The target is a YceI family protein from Dyadobacter.

Target sequence: MIKYLFFAICIFTPGILTAQTWNVQSTNISFQASMFGADVDGTFKGFKGSVIFDPLHPESASISGSVDAATLTTGNSLRDRHLKEKEQFFEAIKYPRITMKSTKIEKAATGYTGTFDLTLKTVTKSVKIPFTFLKTGSNAIIKANVEINRKDWKFGGNPIGMSDKVKLNFELNLSPVNL

Starting minibinder sequence: SVLDKMSKKEKKEIKDDVLDILMEIAQNDAKTVAQAVDLAIEKVKERGKKGDPKAEAMLEMLRKKRASLN

Computed backbone of the complex, before any changes:
């Protein structure tokens, strides 16, 4: 008896409304690298992007964003200047935006997996990023952690003592766009 | 030791300054980590001769790093 009622409701409800747009209220976008065996943490600000995501229809989702390379801070002003200005690093004046754009989003066992084109200066590489989407009331949070190899972007050259692996962390705090 | 008498914040400042010197040397002058540390030690010694109050702490950190490379 109840089974047939729920079946009818599902037929008419989910397939018509597959997209939800979100406002990005705040972000925490950070990285960690190792230099001479010491951790160096950095953050970016100036997020601009688009989040279209319905947890019931991840295949219809579109997530893109960029950050302002000039907002880089690692907590040391001389290091930050070197990272922003030197040719092997960000060159933040010449390349002001670091961008990520989804090409595929799919359900995974404990959340979602997004395939993103990450563009850093002139190099674009595809990265698979596991992420979570947690709804809290009408708001939501996207969280992701991924490790990349900076040499795939030809970033940072081959200085001795600098790690190839870089840990990335993303947190997007979202509110719904009400139409 | 000079480092043992420092606060956590002061040690972080010394570490960051040492990493700065090492990064510059590694980009320009050195082919190995050991060579970069040796060059950094000489550079910090010169700064100490010119009165840099952080030189002694930086040297302690660099010498500990150098010993770990043998």
């Amino acid at each position: 008896m109840i089974k047939y009622l729920f079946f009818a409701i599902c037929i008419f409800t989910p397939g018509i409304l597959t997209a939800q747009t979100w406002n990005v209220q705040s972000t925490n976008i950070s990285f960690q690298a190792s230099m001479f065996g010491a951790d160096v943490d950095g953050t970016f600000k100036g997020f601009k992007g688009s989040v279209i995501f319905d947890p019931l229809h991840p295949e219809s989702a579109s997530i893109s964003g960029s950050v302002d390379a000039a907002t880089l801070t690692t907590g040391n002003s001389l290091r930050d200047r070197h990272l922003k200005e030197k040719e092997q690093f960000f060159e933040a004046i010449k390349y002001p935006r670091i961008t990520m754009k989804s090409t595929k989003i799919e359900k995974a066992a404990t959340g979602y997996t997004g395939t993103f084109d990450l563009t850093l200066k002139t190099v674009t590489k595809s990265v698979k990023i596991p992420f979570t989407f947690l709804k809290t009331g009408s708001n939501a949070i996207i969280k992701a952690n991924v490790e990349i190899n900076r040499k795939d972007w030809k970033f940072g050259g081959n200085p001795i003592g600098m790690s190839d692996k870089v840990k990335l962390n993303f947190e997007l705090n979202l509110s719904p766009v009400n139409l | 030791s000079v480092l043992d008498k420092m606060s956590k914040k002061e040690k972080k400042e010394i570490k960051d300054d040492v990493l700065d010197i090492l990064m510059e040397i590694a980009q320009n002058d050195a082919k190995t980590v050991a060579q970069a540390v040796d060059l950094a030690i000489e550079k910090v010694k010169e700064r100490g001769k010119k009165g840099d109050p952080k030189a002694e702490a930086m040297l302690e950190m660099l010498r500990k790093k150098r010993a770990s490379l043998n």

Every structure and binding effect described here is computed, not measured.

The first variant is L22F, in helix 1 of the binder, where the leucine rests against target F36. The sequence containing L22F is predicted to bind the target far more loosely. The model cannot place this binder with confidence, so its contacts are unknown. A rigid aromatic ring may be too bulky for the space beside F36.

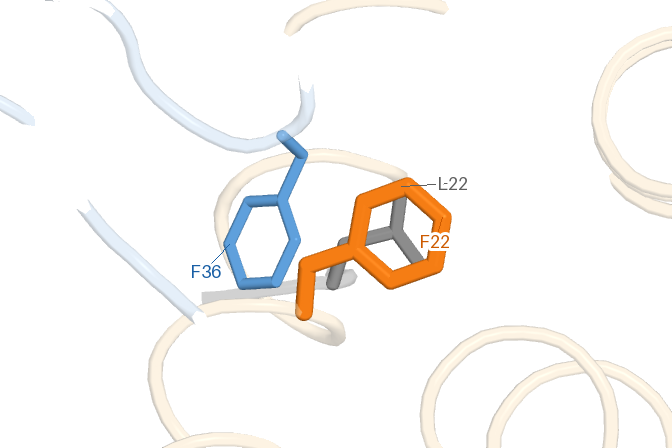
L22F beside target F36, with the old side chain in gray, the new one in orange and the target in blue. These views use one predicted model apiece and draw its polar contacts as dashes; only those that persist from model to model count as bonds in the text.

Q27Y, also in helix 1, replaces a glutamine that hydrogen bonds to target Q88. With Q27Y engineered into the binder, the target is expected to find it a tighter partner. The tyrosine lies against target Q88, F89, G156, P159 and M162 and hydrogen bonds to the backbone of G156. Its ring probably covers a largely nonpolar patch while its hydroxyl finds a polar anchor. Binder D20 also gains a salt bridge to target R79, and target F36 trades contact with binder L19 for binder A26. Q27Y is carried forward.

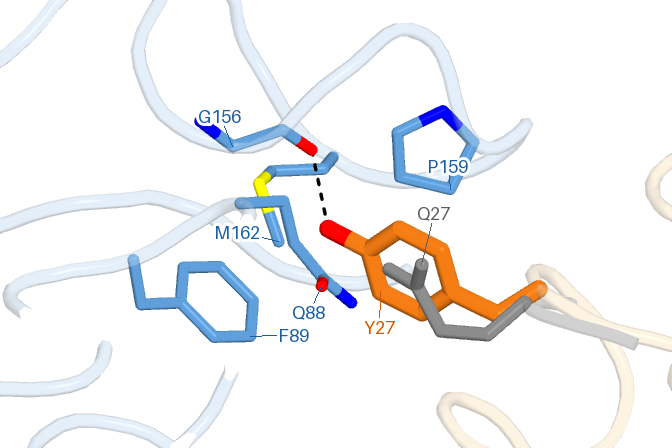
Q27Y with target Q88, F89, G156, P159 and M162.

Y27N exchanges that tyrosine, with its broad contact and backbone hydrogen bond, for a small amide. The predicted outcome is a large loss of binding relative to the best design so far. Asparagine only grazes target P159, and binder M23, A26 and A36 each lose a contact. It seems too short and polar to cover the patch, so Y27 stays.

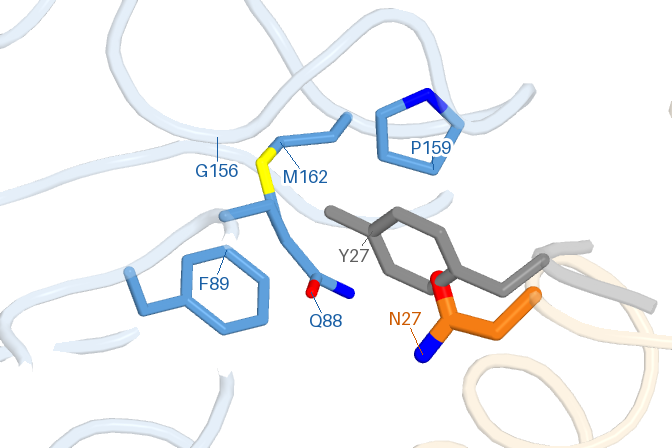
Y27N with target Q88, F89, G156, P159 and M162.

T32V alters a binder loop residue that just brushes target I160. The sequence containing T32V is modelled as binding much more loosely and is dropped. No reliable complex emerges, and so slight a contact does not explain why. Valine resembles threonine in shape but lacks its hydroxyl, which may help hold the loop or cap the start of helix 2.

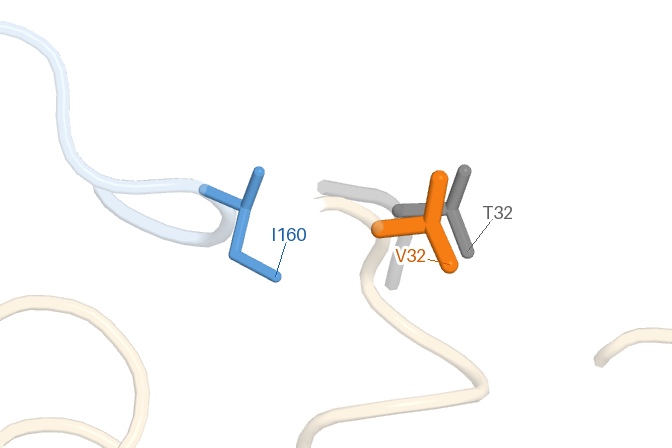
T32V near target I160.

The next variant pairs L19M with Y27I in helix 1. L19 sits against target M35 and A38, while Y27 spans the patch around target F89 and P159. With both mutations, the target is predicted to find the binder a far looser partner, and neither is kept. The binding arrangement is too uncertain to give contacts. Losing the tyrosine is a plausible cause, but the effect of M19 cannot be separated from it.

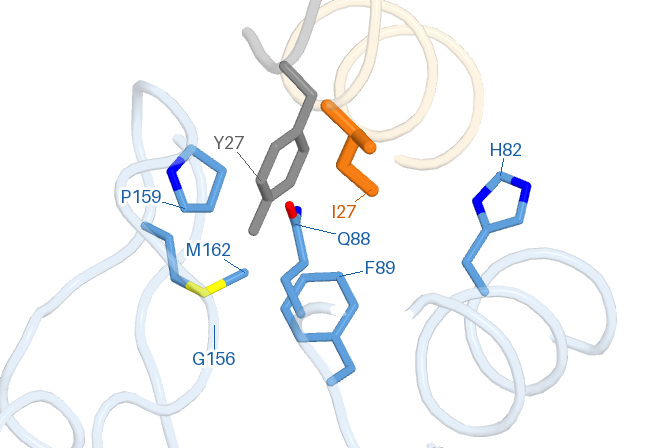
Y27I with target H82, Q88, F89, G156, P159 and M162.

M23R and Y27L change neighboring turns of helix 1. M23 nestles among target M35, F36, P159 and M162, and Y27 shares the last two of these. The computed outcome is a large loss of binding, so the pair is discarded. R23 lies against target R79, bringing two positive charges together, and L27 makes no lasting contact. The salt bridge from binder D20 to R79 also disappears. Charge repulsion and lost nonpolar contact could both contribute.

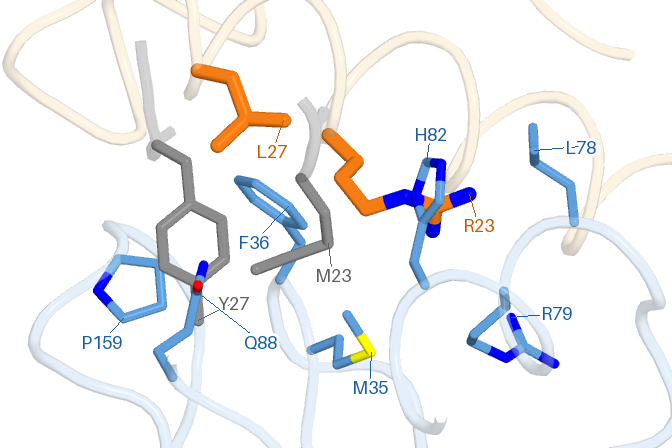
M23R and Y27L with target M35, F36, L78, R79, H82, Q88 and P159.

A26G is combined with T32V. In helix 1, A26 touches target F36 and I160, and in the loop T32 lightly meets I160. The sequence containing both is predicted to bind far more loosely and is set aside. It has no dependable placement on the target. Glycine removes a methyl group and tends to destabilize helices, but T32V alone already causes a large predicted loss, so the cost of A26G is unknown.

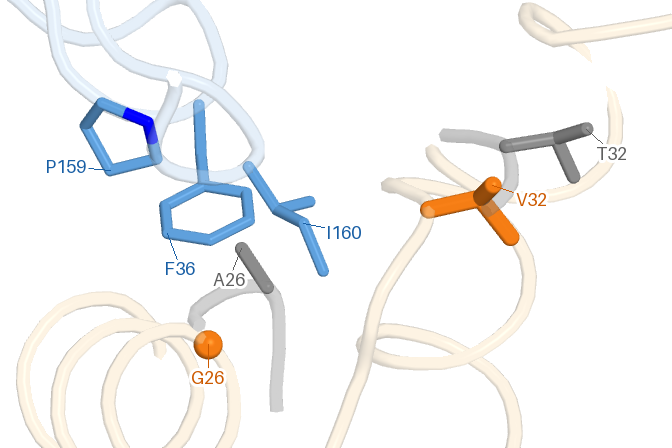
A26G and T32V with target F36, P159 and I160.

K15L and K65Y replace two lysines. K15, in helix 1, skims target A38 and D39, and K65, in helix 3, hydrogen bonds to the backbone of target F36. With these mutations built in, the target is expected to find the binder a tighter partner. L15 settles against A38, while Y65 retains the hydrogen bond and adds close contact with F36. Both plausibly bury more nonpolar surface, though neither can be credited alone. Binder D20 gains contact with target L78 but loses its salt bridge to R79, which now has the like-charged binder K12 nearby. Both mutations join Q27Y in the best design so far.

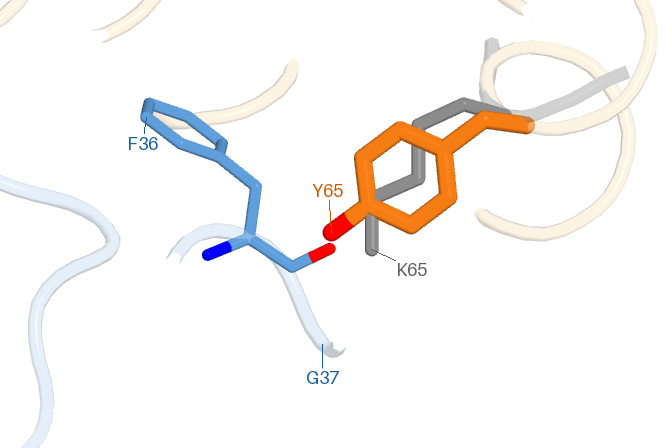
K65Y with target F36 and G37.

V33I lengthens a helix 2 side chain that touches target F36. The predicted outcome is no real change in binding. Isoleucine keeps that contact and also reaches target I160 and G161. There appears to be room for the extra carbon but little benefit from it, and V33 remains.

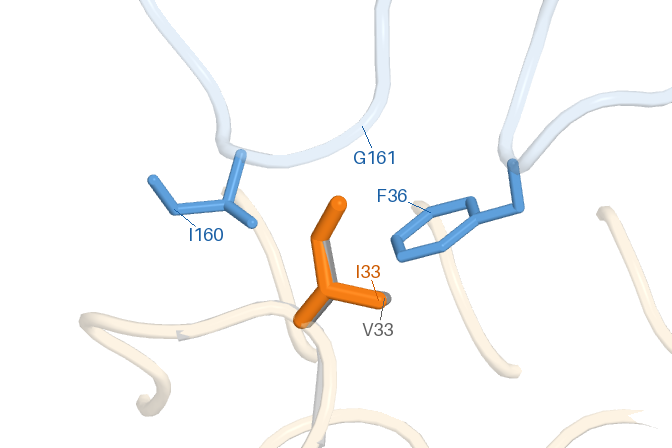
V33I with target F36, I160 and G161.

A30F puts a ring on the binder loop, where alanine makes only glancing contact with target I160. The sequence containing A30F is computed to bind more loosely and is not retained. Phenylalanine makes no more contact than alanine did. Binder A26 and V33 gain contacts in the target's P159–I160 loop, but binder Y27 loses target F89 and M162, and binder A36 loses target F36. The ring may shift the binder at the expense of more valuable packing.

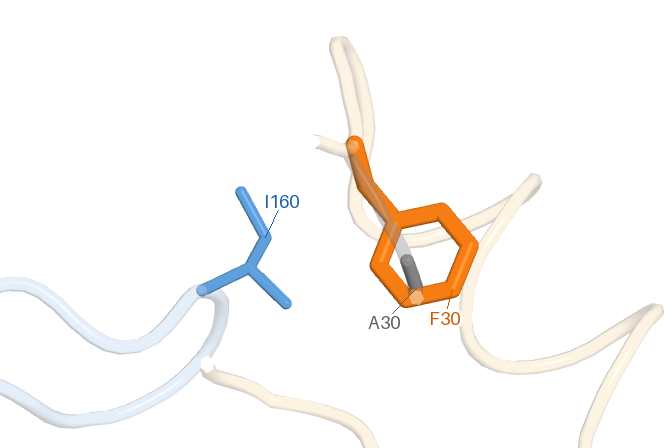
A30F near target I160.

Y65V replaces the helix 3 tyrosine that both leans on target F36 and hydrogen bonds to its backbone. With Y65V in place, the target is predicted to find the binder a looser partner. Valine makes no persistent contact, probably because it is short and, unlike lysine or tyrosine, has no side-chain hydrogen bond donor. This supports keeping Y65, although it does not show how much of the earlier gain came from K65Y.

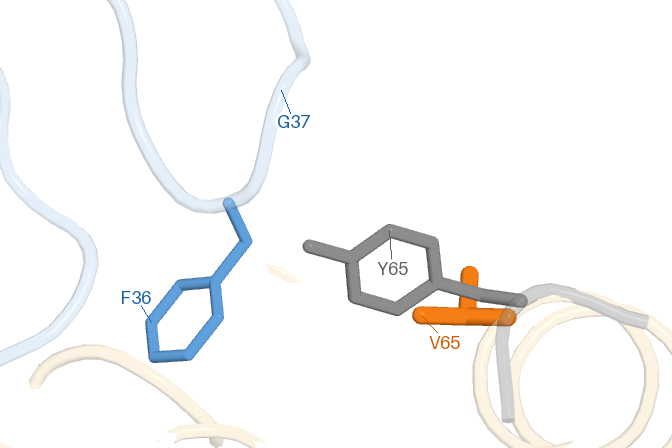
Y65V with target F36 and G37.

D20N removes the charge from a helix 1 residue that hydrogen bonds to target N76 and touches target L78. The modelled outcome is a gain in binding. Asparagine makes the same contacts, so these do not explain the difference. With the salt bridge to target R79 already gone, a neutral amide may be cheaper to bury beside L78 than a carboxylate. D20N is carried forward.

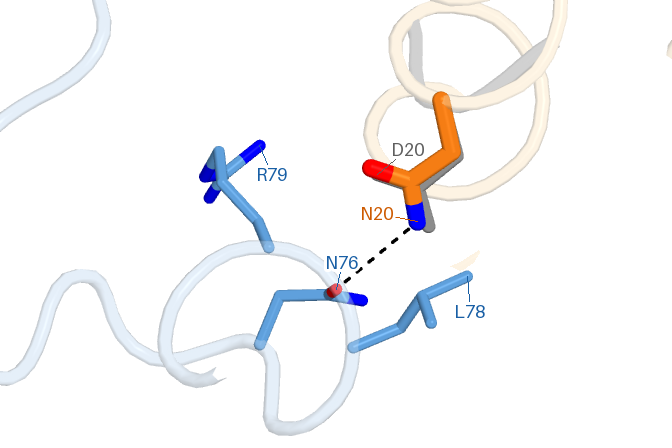
D20N with target N76, L78 and R79.

L22I swaps the leucine resting on target F36 for its isomer. The sequence containing L22I is predicted to bind more loosely, so L22 stays. Isoleucine still touches F36, leaving no lost contact to account for the result. Branching next to the backbone may fit less well or weaken the helix. Together with L22F, this suggests that the position is sensitive to shape as well as to nonpolar character.

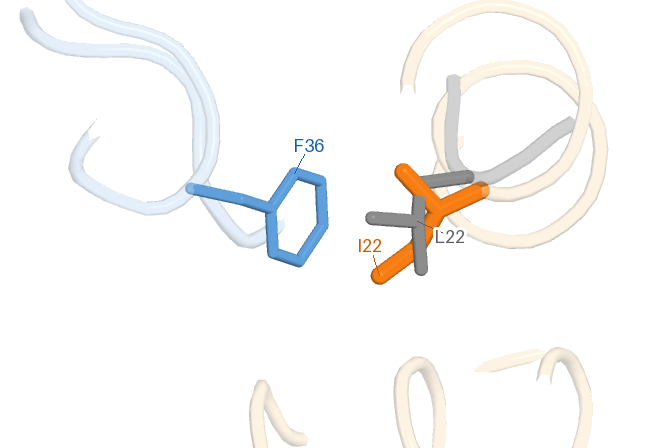
L22I beside target F36.

E56A shortens a helix 3 residue that has no consistent contact with the target. With E56A introduced, the target is expected to find the binder an essentially unchanged partner. Alanine does not engage the target either, which probably explains why losing the charge matters so little. E56 is retained.

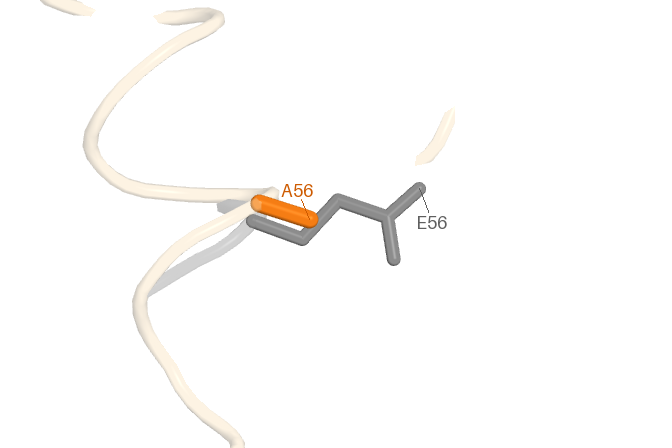
E56A, with no target residue close enough to be drawn.

D16Q replaces a helix 1 aspartate that lies against target N76 and forms a salt bridge with target R79. The predicted outcome is a loss of binding. Glutamine hydrogen bonds to R79 but gives up the charge pairing and the contact with N76. Binder K12 is no longer close to R79, yet that relief apparently does not compensate. Unlike position 20, this position seems to benefit from a negative charge, and D16 stays.

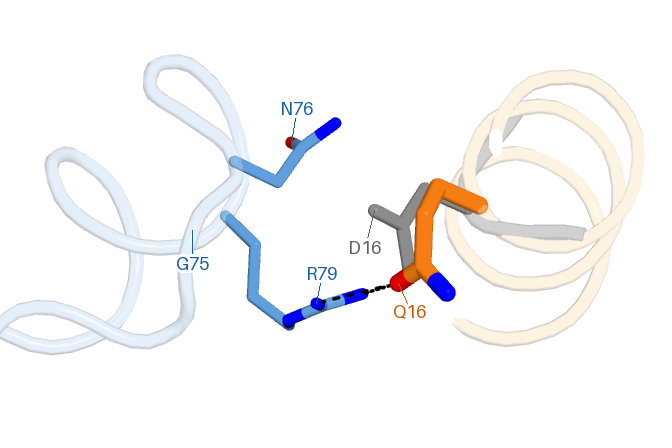
D16Q with target G75, N76 and R79.

The best design overall carries K15L, D20N, Q27Y and K65Y. It is predicted to bind far better than the starting design, and its interface is modelled with confidence.

Final sequence: SVLDKMSKKEKKEILDDVLNILMEIAYNDAKTVAQAVDLAIEKVKERGKKGDPKAEAMLEMLRKYRASLN

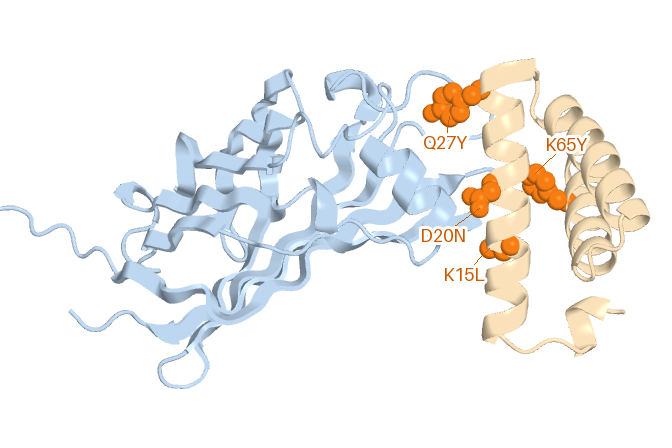
The final complex, with the target in pale blue, the binder in pale orange and the side chains that differ from the start as orange spheres.

For this target, the predictions favor a binder that surrounds target F36 with well-fitted nonpolar side chains. Binder L22, M23, A26, V33 and A36 do this, with leucine preferred at 22 and either valine or isoleucine tolerated at 33. Binder L15 and L19 extend the surface to target A38, though neither is tested alone. Tyrosine is favored at binder positions 27 and 65, where it combines ring contact with a hydrogen bond to the target backbone, at G156 and F36 respectively. Near target N76, L78 and R79, the preferred pattern is a negative charge at binder position 16 and a neutral amide at 20.

The predictions argue against shorter side chains at binder positions 27 and 65, phenylalanine or isoleucine at 22, a bulky ring at 30, and valine in place of T32. Arginine at 23, close to target R79, also looks unfavorable, although that evidence comes only from a double mutation.